# Side-chain swaps in a nanobody against a Streptomyces GGDEF protein

The target is a GGDEF domain-containing protein from *Streptomyces*. The site centres on its helical stretch from Ala70 to His84, bordered by strand residues Val100 and Ile102 and loop residues including Arg17, Arg95 and His97.

Target sequence: MGDSHTHGLAVLFFALRDFKAINTRFGHDAGDGVLVEVARRLGEAVRDGDTVARYGGDEFVVLADGLDAAGAHTAAVWMQDRIHLPIPLGDQTVRMHAGVGIAWAQCGTAPADILRAARGFSS

Starting nanobody: QVQLVETGGGLVQPGGSLRLSCTASGFTFEDYGMTWYRQAPGKQRELVAVINSIGDIINYTDSVRGRFTISRDNTKNMVYLQMNSLKPEDTAVYYCNVLRRDSWGQGTQVTVSS

None of these binders has been made or assayed; all structures and binding effects are predictions. Residues are numbered sequentially along each chain, without an antibody scheme. Each variant carries swaps in the nanobody and is compared with the parent, the best design so far.

## N52D/R100T

With N52D/R100T, predicted affinity falls sharply. In the parent, CDR2's Asn52 grazes target Val77, Gln80 and Asp81, while CDR3's Arg100 rests against target Trp78. The variant has no reliable pose. A new carboxylate near Asp81 may be repelled, but the swaps cannot be separated here.

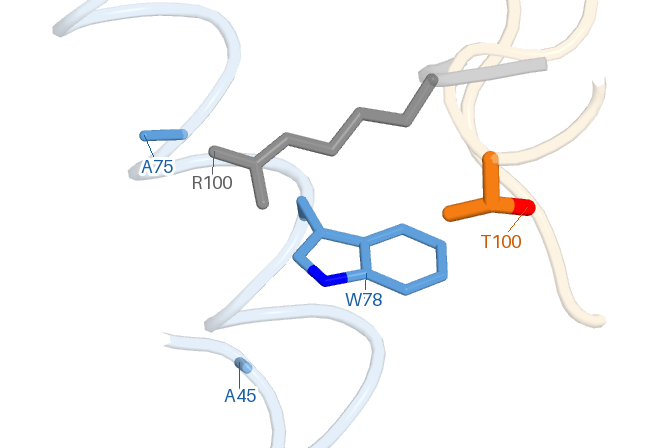
R100T overlaid on the parent's pose near target Ala45, Ala75 and Trp78, with the old side chain gray, the new orange and target residues blue. Here and below, any dashes link polar atoms that lie close in one sampled model; the discussion ignores those that don't recur across predictions.

## N52V/L99Y

Predicted affinity also falls steeply for N52V/L99Y, which cannot be placed with confidence. The parent's Leu99, in CDR3, lies against target Thr74, Val77 and Trp78. Tyrosine may be too bulky there, or valine may poorly replace the polar amide at 52.

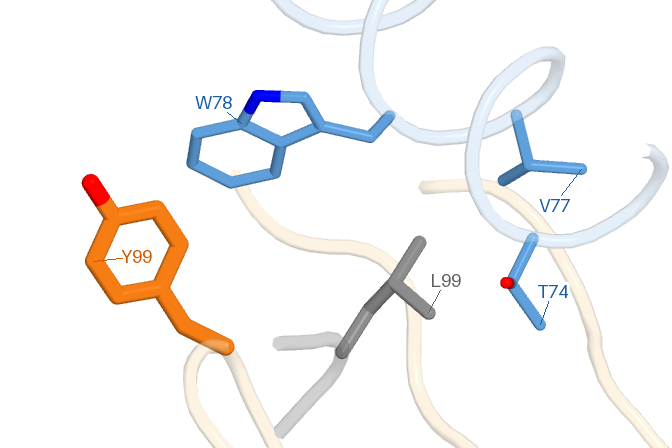
L99Y on the parent's pose, beside target Thr74, Val77 and Trp78.

## R100G/R101K

R100G/R101K raises predicted affinity and becomes the parent. Gly100 only brushes the target's Trp78, where arginine packed, and neither residue at neighbouring CDR3 position 101 holds a steady contact. The contacts do not explain the gain.

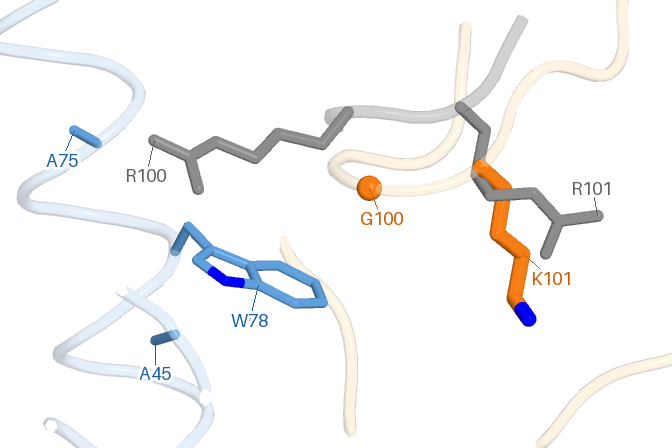
R100G/R101K with target Ala45, Ala75 and Trp78.

## G33R/I57L

G33R/I57L brings a large fall in predicted affinity, and no dependable pose emerges. Gly33 in CDR1 hydrogen-bonds through its backbone to target Asp81, and Ile57 in CDR2 meets target Gln80. Arginine could complement Asp81, but so close a backbone approach may leave it no room. The leucine's share is unknown.

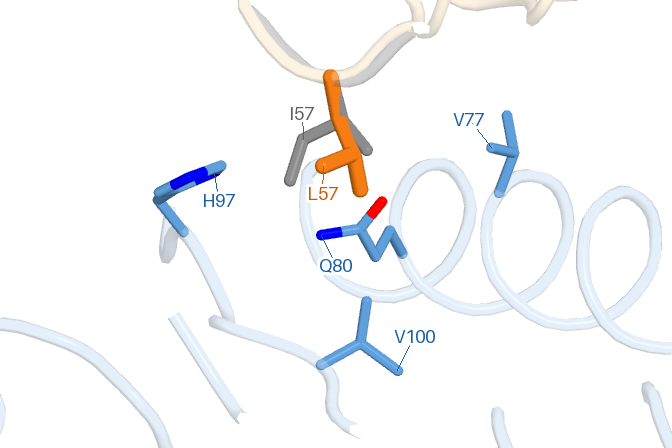
I57L on the parent's pose, near target Val77, Gln80, His97 and Val100.

## Y32H/D56M

For Y32H/D56M, predicted affinity falls a long way and the pose becomes uncertain. CDR1's Tyr32 packs against target Trp78 and Arg82, and CDR2's Asp56 hydrogen-bonds to target His97. Histidine offers a smaller ring and methionine lacks the carboxylate, so either could contribute.

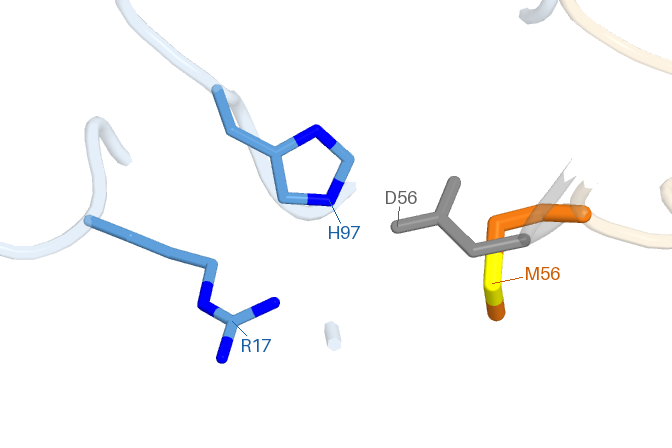
D56M on the parent's pose, with target Arg17 and His97.

## S53A/D56N

Predicted affinity falls with S53A/D56N, again without a trustworthy pose. CDR2's Ser53 bonds to target Asp81 through both backbone and side chain. Alanine removes its hydroxyl, and asparagine neutralizes the binder residue bonded to target His97. Which change matters is unresolved.

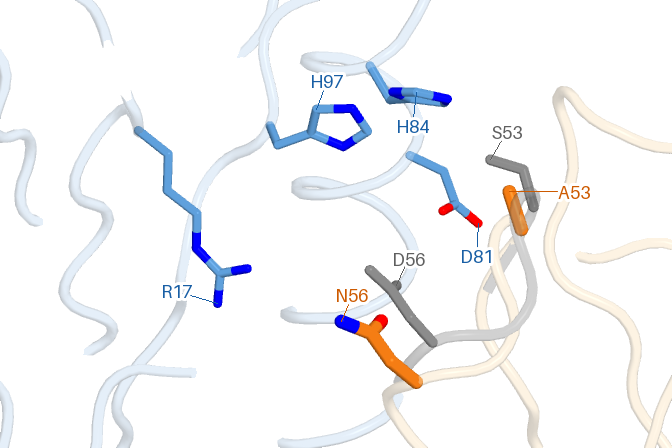
S53A/D56N among target Arg17, Asp81, His84 and His97.

## N59Y

Under N59Y, predicted affinity rises greatly, and the swap is carried forward. Asn59 in CDR2 hydrogen-bonds to and packs against target His73. Tyrosine gives up the bond but covers target Ala69 and Ala70 as well as His73. Burying these small nonpolar residues under a ring probably outweighs the loss.

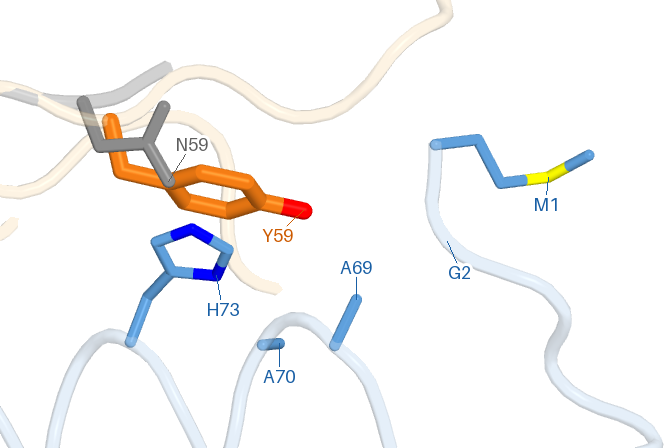
N59Y beside target Met1, Gly2, Ala69, Ala70 and His73.

## Y59N/L99G

Y59N/L99G lowers predicted affinity severely. It removes the ring from target Ala69, Ala70 and His73, and the leucine from Thr74, Val77 and Trp78. Reversing the tyrosine gain should cost something, but the earlier Asn59 parent had a defined pose and this variant has none, which implicates the loss of Leu99.

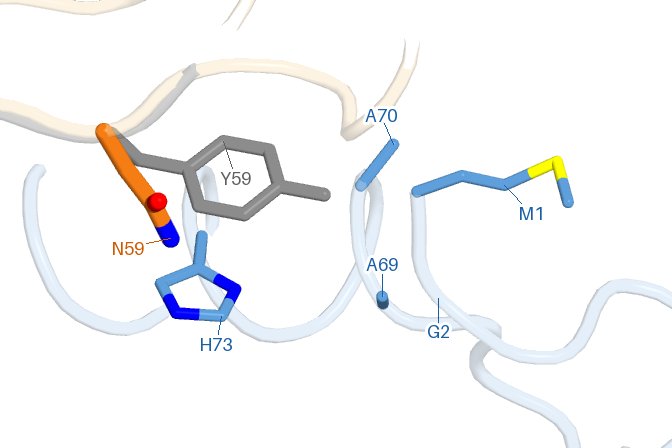
Y59N on the parent's pose, near target Met1, Gly2, Ala69, Ala70 and His73.

## I57Y/Y59R

Predicted affinity rises with I57Y/Y59R, making it the new parent. Whereas Ile57 meets only target Gln80, Tyr57 packs against Val77, Gln80 and Val100 and hydrogen-bonds to His73. Arg59 keeps target His73 but releases both alanines.

Elsewhere, binder Ile54 gains contact with target His84, binder Asp56 forms a salt bridge with target Arg17, and binder Leu99 leaves target Trp78. Tyrosine's reach from helix to strand plausibly helps, although neither swap is examined alone.

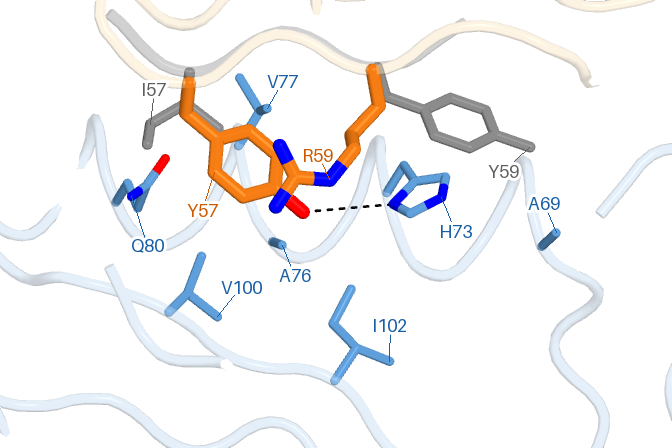
I57Y/Y59R with target Ala69, His73, Ala76, Val77, Gln80, Val100 and Ile102.

## N52F

N52F causes a steep fall in predicted affinity. In this parent, Asn52 packs against target Val77 and hydrogen-bonds to Gln80. Phenylalanine cannot make that bond and probably crowds the helix; the variant has no credible pose.

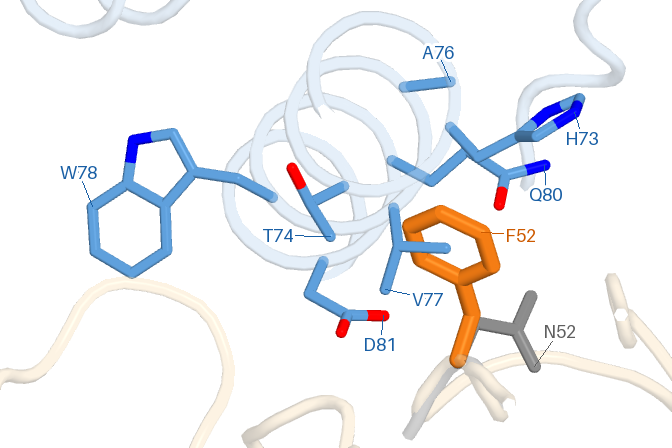
N52F on the parent's pose, near target Val77, Gln80 and Asp81.

## G33F/L99T

With G33F/L99T, predicted affinity falls heavily, and the binder's placement is unresolved. A ring at 33 may obstruct the backbone bond to target Asp81, while threonine offers less nonpolar surface than leucine to target Thr74 and Val77. Either might suffice.

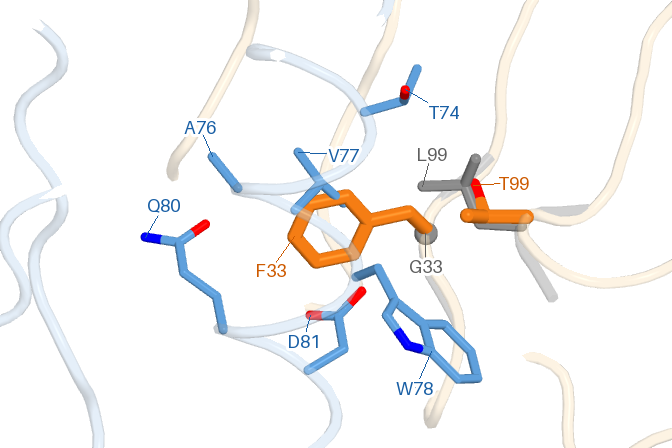
G33F/L99T on the parent's pose, along target Thr74, Val77, Trp78 and Asp81.

## S53G

S53G leaves predicted affinity about level, so the parent stays. Glycine loses serine's packing and side-chain bond to target Asp81 but retains the backbone bond. The hydroxyl therefore appears dispensable in this parent.

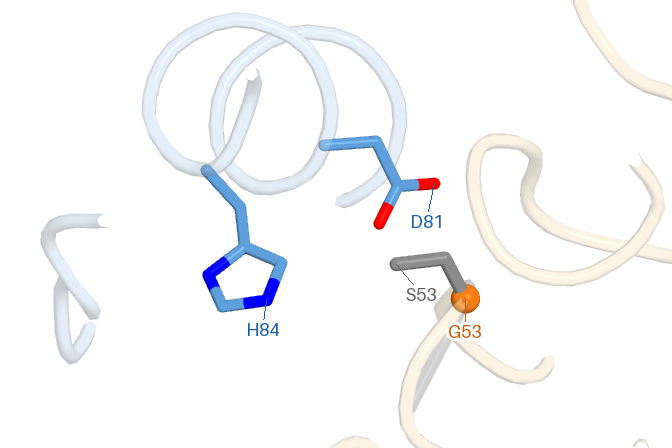
S53G beside target Asp81 and His84.

## D31L/G33Y

Predicted affinity falls markedly for D31L/G33Y, with no convincing pose. CDR1's Asp31 bonds through its backbone to target Arg82, packs against Leu85 and forms a salt bridge with Arg95. Leucine cannot supply that charge, and tyrosine at 33 may block the approach to target Asp81. Their effects remain entangled.

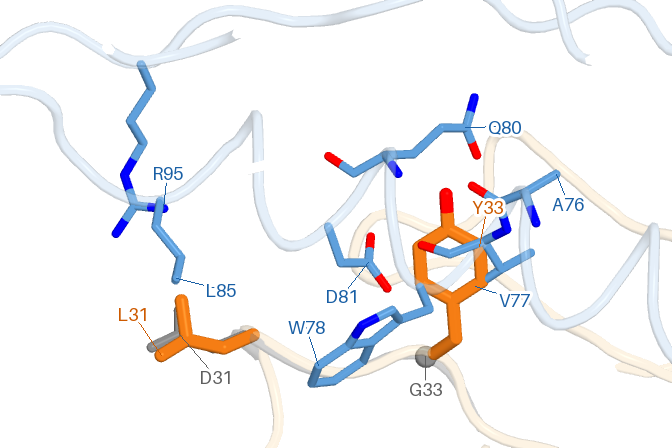
D31L/G33Y on the parent's pose, near target Trp78, Asp81, Leu85 and Arg95.

## N53 substitution S53N

After S53N, predicted affinity is essentially unchanged, and serine is kept. Asparagine preserves the backbone bond and packing with target Asp81, while its side chain bonds to target His84 instead. Binder Leu99 also regains target Trp78. As with glycine, the backbone bond persists, suggesting that it matters more than the side chain's partner.

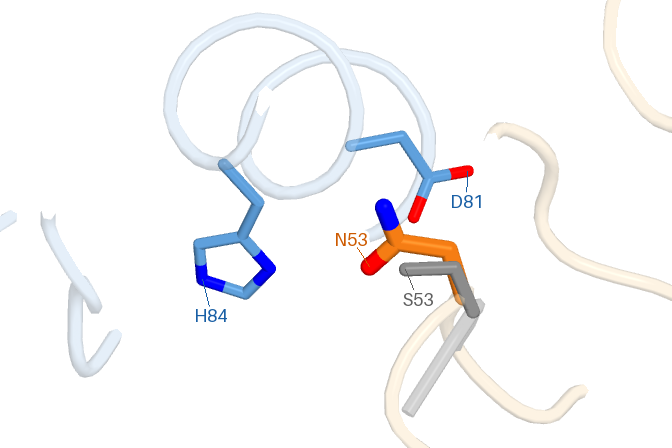
S53N with target Asp81 and His84.

## N52D

N52D alone makes predicted affinity fall. Aspartate still packs against target Val77, but loses the hydrogen bond to Gln80 and sits close to the like-charged Asp81. Since size hardly changes, repulsion and the missing amide donor are the likely causes. They may also contribute in N52D/R100T.

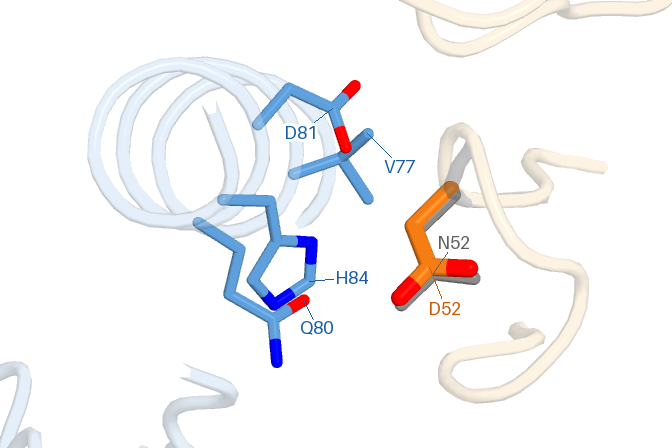
N52D near target Val77, Gln80, Asp81 and His84.

## D56S/G100R

Predicted affinity holds roughly steady with D56S/G100R, and the parent is retained. Ser56 gives up the salt bridge to target Arg17 and makes no lasting contact. Binder Arg100 and Leu99 both pack against target Trp78 again, and binder Arg59 gains a hydrogen bond to target Ser123. Losses and gains may cancel, or each may be minor.

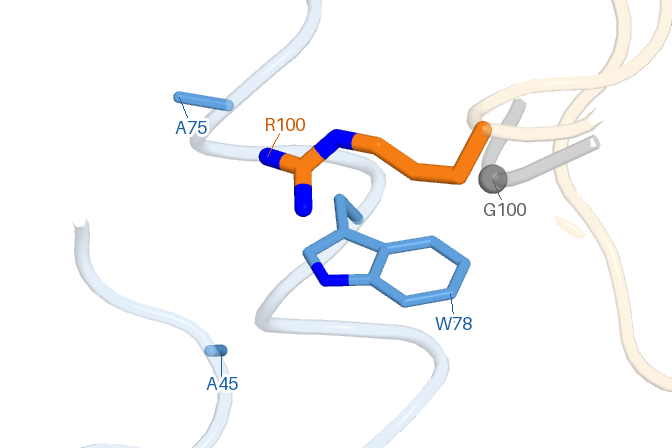
G100R beside target Ala45, Ala75 and Trp78.

## The resulting design

The best design is the I57Y/Y59R variant, which differs from the start by I57Y/N59R/R100G/R101K. Its predicted affinity is far higher, and its interface is modelled with confidence.

Final nanobody: QVQLVETGGGLVQPGGSLRLSCTASGFTFEDYGMTWYRQAPGKQRELVAVINSIGDYIRYTDSVRGRFTISRDNTKNMVYLQMNSLKPEDTAVYYCNVLGKDSWGQGTQVTVSS

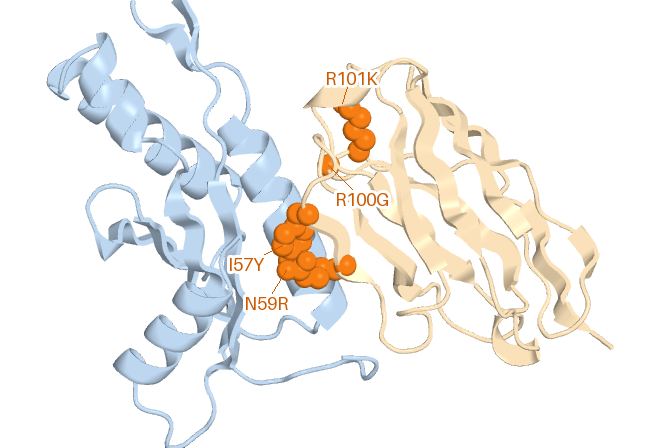
The final complex, with the target pale blue, the binder pale orange and side chains that differ from the start as orange spheres.

## What the target wants from a binder

The predictions favor a binder that lies close along the helix, with backbone bonds from positions 33 and 53 to target Asp81. They favor keeping Gly33 and Leu99, the latter covering target Thr74 and Val77, although replacements at both were always paired with another swap. Position 53 accepts serine, glycine or asparagine. Position 52 does best with asparagine, a compact, neutral partner for target Gln80.

Larger side chains suit CDR2 positions 57 and 59, around target His73. Tyrosine at 59 gives the clearest single gain, and Tyr57 with Arg59 does better still. Binder Asp31 and Tyr32 are worth retaining against target Arg95 and Trp78, on evidence from paired swaps only. Framework Leu47 and CDR2 Val50 add nonpolar contact with the helix but were never varied. The salt bridge from binder Asp56 to target Arg17 appears replaceable, at least alongside G100R.

The predictions argue against negative charge or a large ring at 52 and, less directly, against bulk at 33 or a glycine, threonine or tyrosine in place of Leu99.